The starting design is an antibody Fv that sits against a mostly helical face of its target, a bacterial plasmid stabilization system protein.

Target sequence: MSHMFALRFAKSAAKGLARMPQGTARRMLGELKTIAADPAAYRGDWKPLQGSPFWRLRVGDWRAICEVQRGELVLLVVKVAPRGDVYK

Starting design: VH: QVQLQQSGPRLVRPSQTLSLTCAISGDSISSDYVVKSWIRQSPSRGLEWLGRTIVWGTGGNDYAVSVKSRITVNPDTSRNQFTLQLNSVTPEDTALYYCARFPIENPDKLIWGQGTLVTVSS VL: QSALTQPASVSGSPGQSITISCTGTSSDIGKYNDVSWYQQHPDKAPKVLLYEVSKRASGVSSRFSGSKSGNTASLTISGLQAEDQADYHCSSYNTNHERVFGGGTKLTVL

Predicted starting complex, target first:
Amino acid sequence: MSHMFALRFAKSAAKGLARMPQGTARRMLGELKTIAADPAAYRGDWKPLQGSPFWRLRVGDWRAICEVQRGELVLLVVKVAPRGDVYK
Amino acid sequence: QVQLQQSGPRLVRPSQTLSLTCAISGDSISSDYVVKSWIRQSPSRGLEWLGRTIVWGTGGNDYAVSVKSRITVNPDTSRNQFTLQLNSVTPEDTALYYCARFPIENPDKLIWGQGTLVTVSS
Amino acid sequence: QSALTQPASVSGSPGQSITISCTGTSSDIGKYNDVSWYQQHPDKAPKVLLYEVSKRASGVSSRFSGSKSGNTASLTISGLQAEDQADYHCSSYNTNHERVFGGGTKLTVL
Repeated sequence: MSHMFALRFAKSAAKGLARMPQGTARRMLGELKTIAADPAAYRGDWKPLQGSPFWRLRVGDWRAICEVQRGELVLLVVKVAPRGDVYK
Repeated sequence: QVQLQQSGPRLVRPSQTLSLTCAISGDSISSDYVVKSWIRQSPSRGLEWLGRTIVWGTGGNDYAVSVKSRITVNPDTSRNQFTLQLNSVTPEDTALYYCARFPIENPDKLIWGQGTLVTVSS
Repeated sequence: QSALTQPASVSGSPGQSITISCTGTSSDIGKYNDVSWYQQHPDKAPKVLLYEVSKRASGVSSRFSGSKSGNTASLTISGLQAEDQADYHCSSYNTNHERVFGGGTKLTVL
């Protein structure tokens, strides 16, 4: 049985991806799609955030904050920002 | 084979609004992870990025600081096109205006429209 | 005034190599590795040659190469050919999330 997730972006995250440097945005989107296809098999810089229900993908100096919605089979990207901004 | 076809007036009077349209053929304006942009070119300033719009996810726009107070970019999904509106134009807005389509996943498939020369003059 | 500085013109003979520089501030070009180069023939829209500093677009000859050090990016064209005669524009992504461009360089092939 496949556990593929639909990749979705919250408003600020979609705008964040469009605002990123071109090469970083391409890499981030590729990694997010790989996570969505099989989160359990992903071996990149993808970790749960301590004290929260969110997960973080790190690509260079940029971070994507995500929620895995298992009931809906949605990987929701909530925020995309540089390292210093993502935790503020 | 995706193509961008531009249309709009070639002459606009100072203080009026410049409006240009970019029609997309061979693909949907709503394609995921594709950024639509407007860029202009003049002898004095060269190429100048004006802004972008996205239609996927919840959408969104960003504009260059130099024109942010006067610019609007509007997608029209029913007509598969996006427009540029630049308010309160002056002769300094005279330029060759381009629309462009940038697929985030395939940067080498970036395409530009044919260009529309807009003169702002009395 | 363009955010990025390019020489106004360069020239070379067929078979030679030339380099076009593109310089800006740390915020306009230095911080990220997101430099693109465009070729523009007369009366044509620009066409992407390189992106992400050094990656060639599909169908672009390996004669075109790019590099960046600090706040300066370079486009090198080796083995110049007559069809290389065109305007060349650099662009970068700045820390204000805007795409900025150089003033353009006219390449003449003698």

All structures and rankings here are computed rather than measured, so a higher rank means only a better predicted interface. Binder residues carry H: or L: for the heavy or light chain and are numbered sequentially along each chain; target residues have no prefix.

The heavy chain covers a hydrophobic patch, with H:Y33 against F9 and L29, H:I54 and H:W56 around A14, and H:I104 on L17 and A25. Basic target residues ring this patch: K15 and R19 pair with H:D62, K33 with H:E105, and R26 with L:E52. The light chain also holds the stretch from R19 to G23. Each mutant is made from the best design so far, the incumbent, and compared with it.

H:P107->L + L:D34->G ranks lower than the starting design, which stays. The CDR-H3 proline rests on R26, while the CDR-L1 aspartate contacts P21 and hydrogen-bonds to the Q22 backbone. The mutant cannot be placed reliably on the target, so its contacts are unknown and neither change can be singled out.

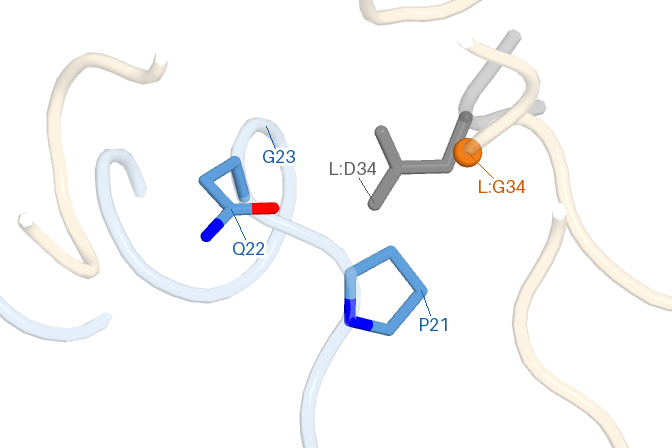
L:D34->G beside P21, Q22 and G23, with the old side chain gray, the new residue orange and the target residues blue. Here and below, any dashes link polar atoms that lie close in one sampled model; the description keeps to bonds found in a majority of the models.

H:K36->W + H:G60->S ranks higher and becomes the incumbent. The new CDR-H2 serine reaches K15, where glycine makes no lasting contact, although H:T58 loses its hold on K11 and H:D62 stops packing against K15. Neither residue at H:36 steadily touches the target, so any effect there is probably indirect. Either change could supply the gain.

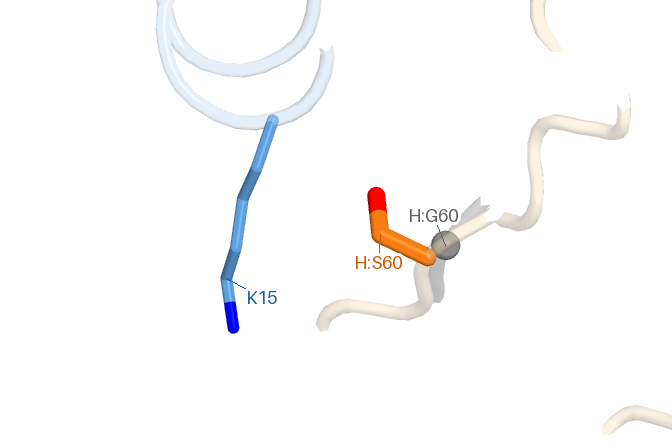
H:G60->S next to K15.

With L:E52->H + L:H97->D, the design ranks far lower and is set aside. In the incumbent, L:E52 forms a salt bridge with R26, and L:H97 hydrogen-bonds to the R19 backbone. No dependable pose emerges for the mutant. Disrupting these polar contacts is a plausible cause, and placing an acid near R19 evidently does not compensate.

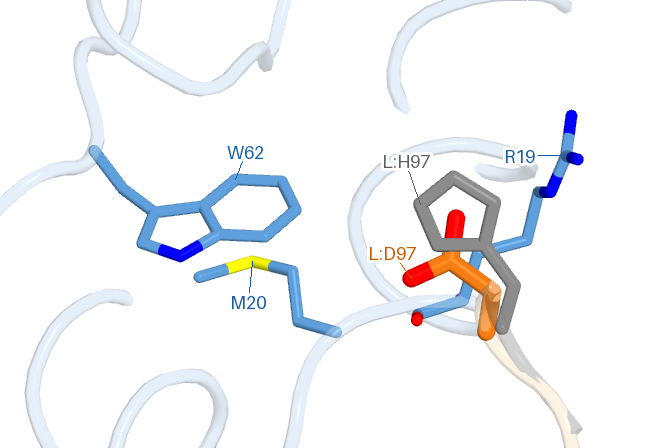
L:H97->D laid onto the earlier design's pose, with R19, M20 and W62.

The single change H:I104->E also ranks far lower. The CDR-H3 isoleucine lies against L17 and A25, whereas the glutamate mutant has no trustworthy placement. Despite the many basic residues nearby, this spot is nonpolar, and burying a carboxylate here would likely cost hydration without supplying a partner.

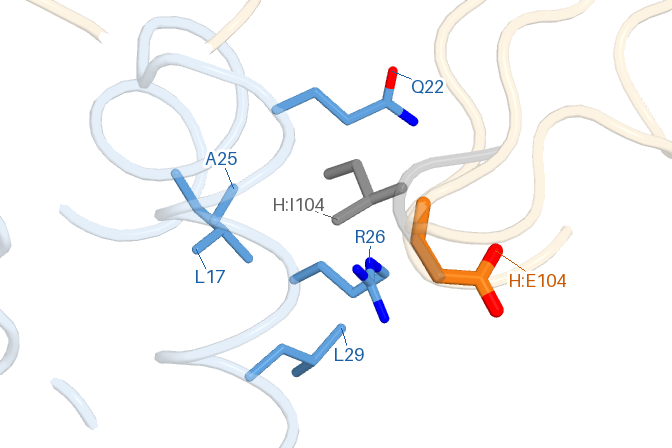
H:I104->E overlaid on the earlier design's pose, among L17, A25, R26 and L29.

H:Y33->R + H:S60->E ranks far below the incumbent. The CDR-H1 tyrosine spans F9, L29 and K33, and the serine touches K15; the mutant's pose is too uncertain to read. Arginine would bring positive charge to a hydrophobic surface beside K33, a likely liability, though this pair does not separate the changes.

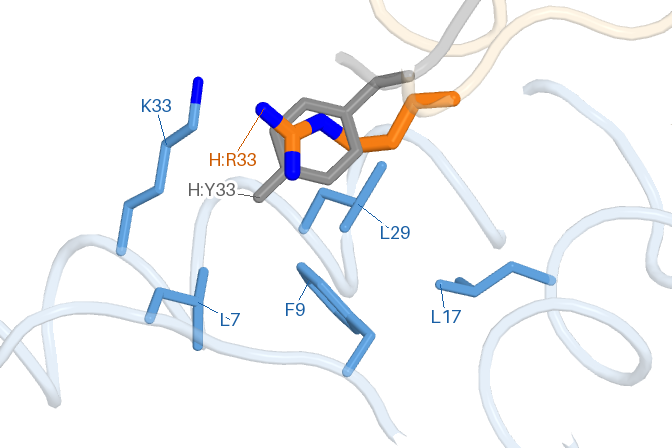
H:Y33->R with F9, L17, L29 and K33.

For H:Y33->F + H:R52->Y, the rank is again far lower. Phenylalanine keeps the ring that meets F9 and L29 but drops the hydroxyl. The other change removes an arginine that hydrogen-bonds to the A18 backbone while lying near the like-charged R19. Losing that bond may outweigh any relief of repulsion, but there is no reliable pose to confirm this.

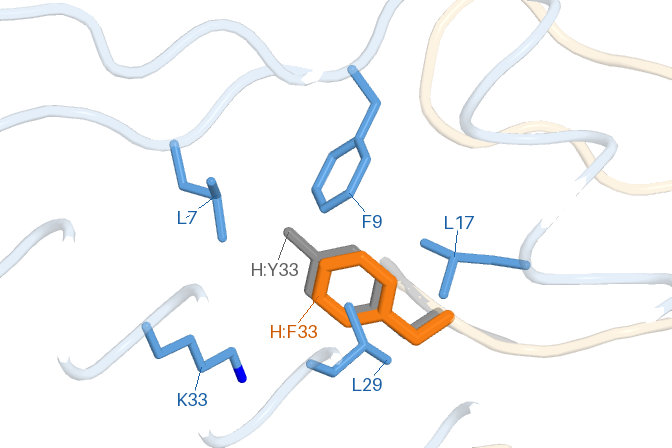
H:Y33->F facing F9, L29 and K33.

H:Y33->V + L:K55->V ranks lower and is not kept. Valine at H:33 still meets F9 and L29 but no longer reaches K33, while H:I104 leaves L17 and H:D62 loses its salt bridge with K15. The light-chain change removes a positive charge near R26, which apparently cannot offset the thinner packing.

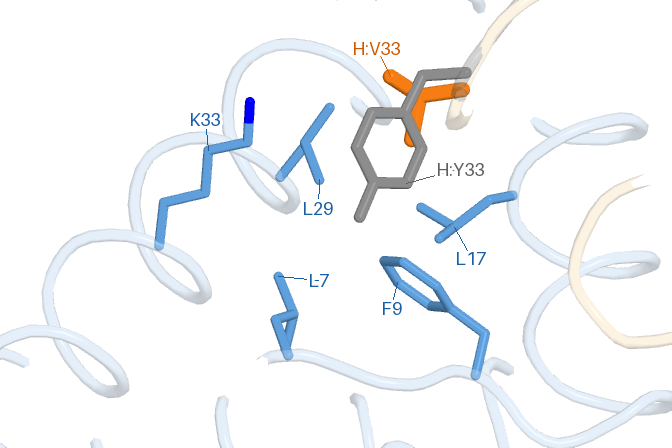
H:Y33->V near F9, L17, L29 and K33.

H:I54->L + H:G57->M ranks far lower. Methionine settles against F9, A10 and A14, which glycine only grazes, but leucine gives up most of the isoleucine's contact with A14 and A18. Packing of H:R52 on R19 and H:S60 on K15 also disappears. The pattern suggests that CDR-H2 fits too closely to accept this combination of added bulk and altered branching.

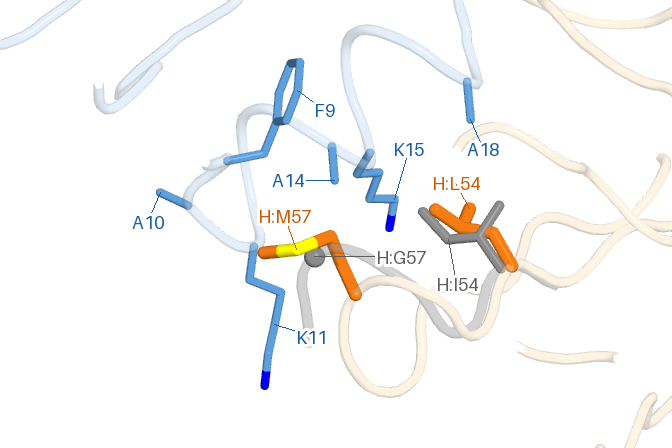
H:I54->L + H:G57->M alongside F9, A10, A14 and A18.

H:S60->E + H:L110->P ranks higher, and both changes are carried forward. Glutamate keeps the contact with K15 and takes over the salt bridge to it from H:D62. Position H:110 has no steady target contact before or after, though proline might stiffen CDR-H3. The credit cannot be divided, but the result points to H:Y33->R as the likelier problem in the earlier mutant containing H:E60.

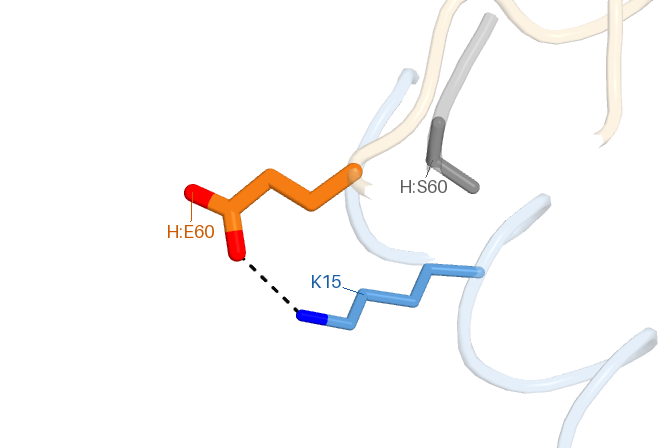
H:S60->E beside K15.

On its own, H:T58->G ranks higher and gives the new incumbent. Threonine and glycine both merely brush K11, but nearby H:E60 now lies against that lysine and forms a salt bridge with it. The benefit seems indirect, with glycine perhaps freeing the loop to fit the target more closely.

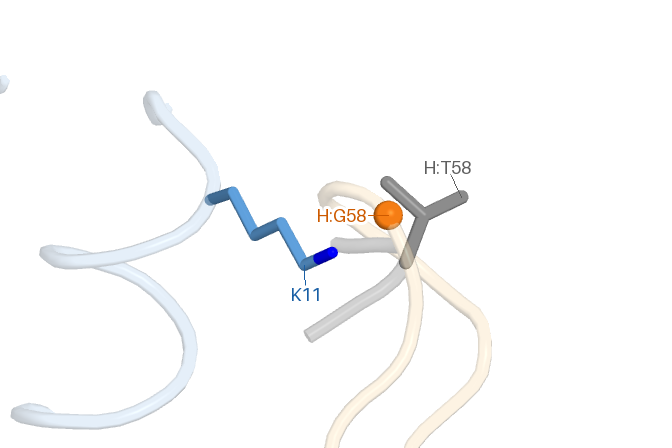
H:T58->G near K11.

L:E52->Y ranks lower, so the glutamate stays. Tyrosine preserves the contact with G23 but trades the salt bridge with R26 for a hydrogen bond to R27. New contacts appear between H:V35 and A18 and between the H:E105 backbone and R26. Even so, an acid seems to suit these adjacent arginines better than a neutral ring.

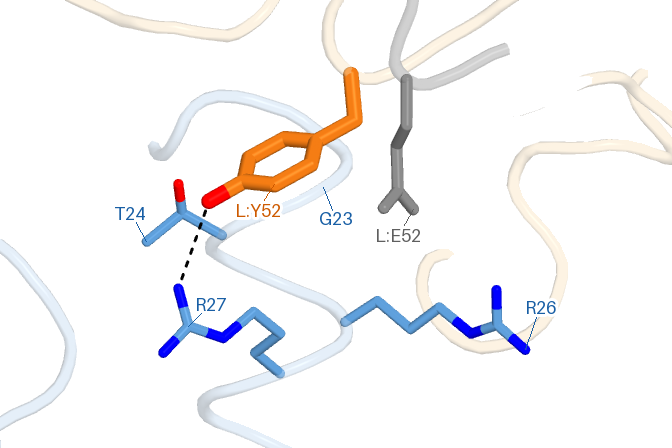
L:E52->Y with G23, T24, R26 and R27.

H:E60->D ranks about level with the incumbent, which is retained. The shorter aspartate still touches K15 but loses contact with K11 and bridges to neither lysine. The contacts do not explain the tie, which suggests that those salt bridges matter less than they appear to.

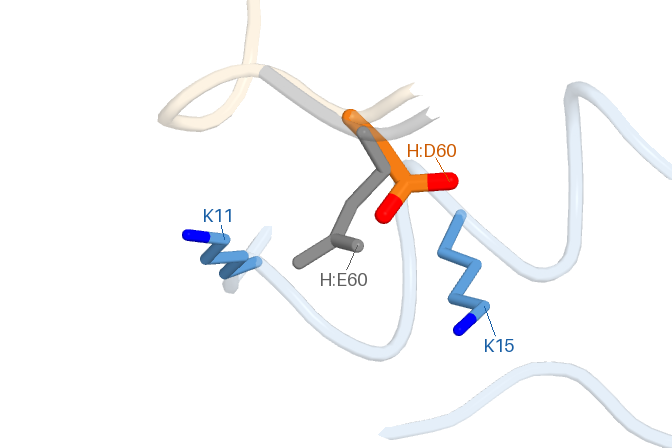
H:E60->D beside K11 and K15.

L:D34->G alone leaves the rank essentially unchanged and is not adopted. Glycine only skims P21, giving up the aspartate's hydrogen bonds to the Q22 and G23 backbone, and H:E60 loses its bridge with K11. New packing of H:V35 and H:R52 on A18 may compensate. This implicates H:P107->L in the first mutant's decline, although the background has since changed.

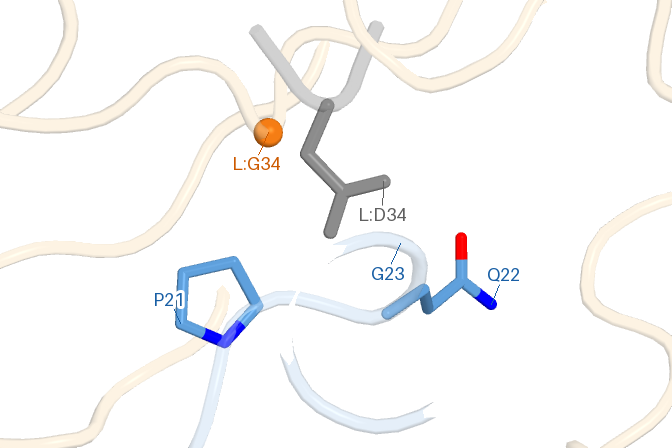
L:D34->G next to P21, Q22 and G23.

H:Y33->V + H:I104->M ranks far lower. Valine again falls short of K33, and methionine keeps L17 and L29 but loses A25. H:E60 also gives up its salt bridges, while hydrogen bonds form from H:R52 to A18 and from the H:G58 and H:G59 backbone to K11. These additions apparently cannot make up for a poorer fit at the hydrophobic patch.

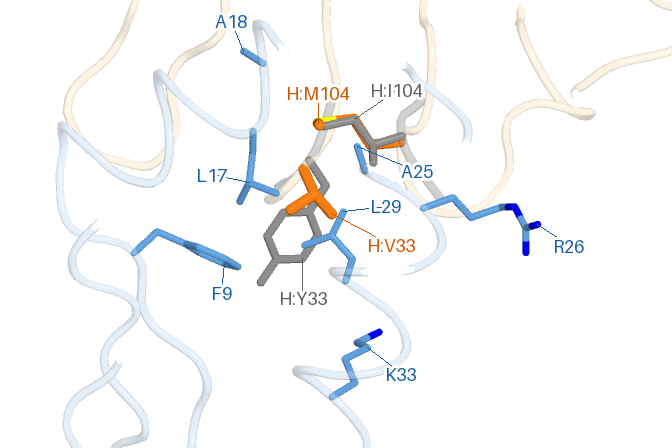
H:Y33->V + H:I104->M among F9, L17, A25, L29 and K33.

L:Y51->W + L:Y93->Q ranks higher and replaces the incumbent. In CDR-L3, glutamine exchanges the tyrosine's packing on M20 and P21 for contact with R19 and a hydrogen bond to its backbone. The framework tryptophan just reaches G23 and R26, where tyrosine has no steady contact. Elsewhere, L:S36 hydrogen-bonds to Q22 and the H:E105 backbone to R26, while L:D34 and L:E52 release G23 and H:E60 loses its K11 bridge. A small resettling of the interface, driven by either change, may explain the gain.

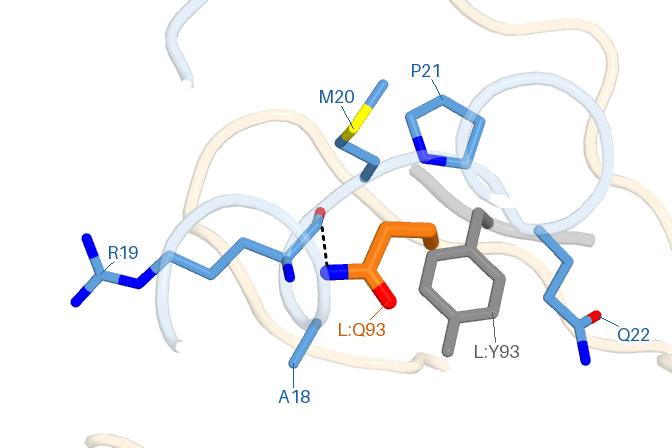
L:Y93->Q with R19, M20, P21 and Q22.

This mutant is the best overall and ranks far higher than the starting design, with a confidently predicted interface. It carries H:K36->W + H:T58->G + H:G60->E + H:L110->P + L:Y51->W + L:Y93->Q.

Final design: VH: QVQLQQSGPRLVRPSQTLSLTCAISGDSISSDYVVWSWIRQSPSRGLEWLGRTIVWGGGENDYAVSVKSRITVNPDTSRNQFTLQLNSVTPEDTALYYCARFPIENPDKPIWGQGTLVTVSS VL: QSALTQPASVSGSPGQSITISCTGTSSDIGKYNDVSWYQQHPDKAPKVLLWEVSKRASGVSSRFSGSKSGNTASLTISGLQAEDQADYHCSSQNTNHERVFGGGTKLTVL

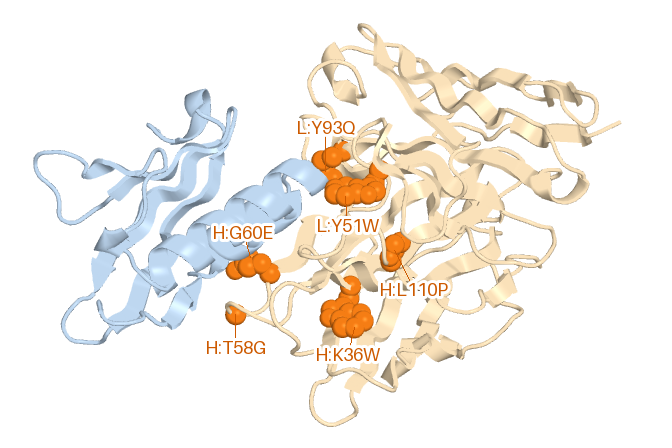
The whole final complex, with the target pale blue, the binder pale orange and the side chains that differ from the start as orange spheres.

The predictions favor a binder that closely covers the target's nonpolar patch: tyrosine at H:33 across F9, L29 and K33, and isoleucine at H:104 against L17, A25 and L29, with H:I54 and H:W56 beside A14. Every mutant replacing H:Y33 ranks lower, though each carries a second change. In CDR-H2 they favor glycine at H:58 and accept either acid at H:60 near K15. Around the rim, they favor glutamate at L:52, facing R26 and R27. Paired changes lend weaker support to H:R52, H:G57, H:P107 and the hydrogen-bonding L:Q93 and L:H97 at R19, whereas the L:D34 side chain appears dispensable. The things to avoid are charge within the hydrophobic patch, smaller or reshaped side chains over it, extra bulk at the tip of CDR-H2, and loss of the acid opposite R26 and R27.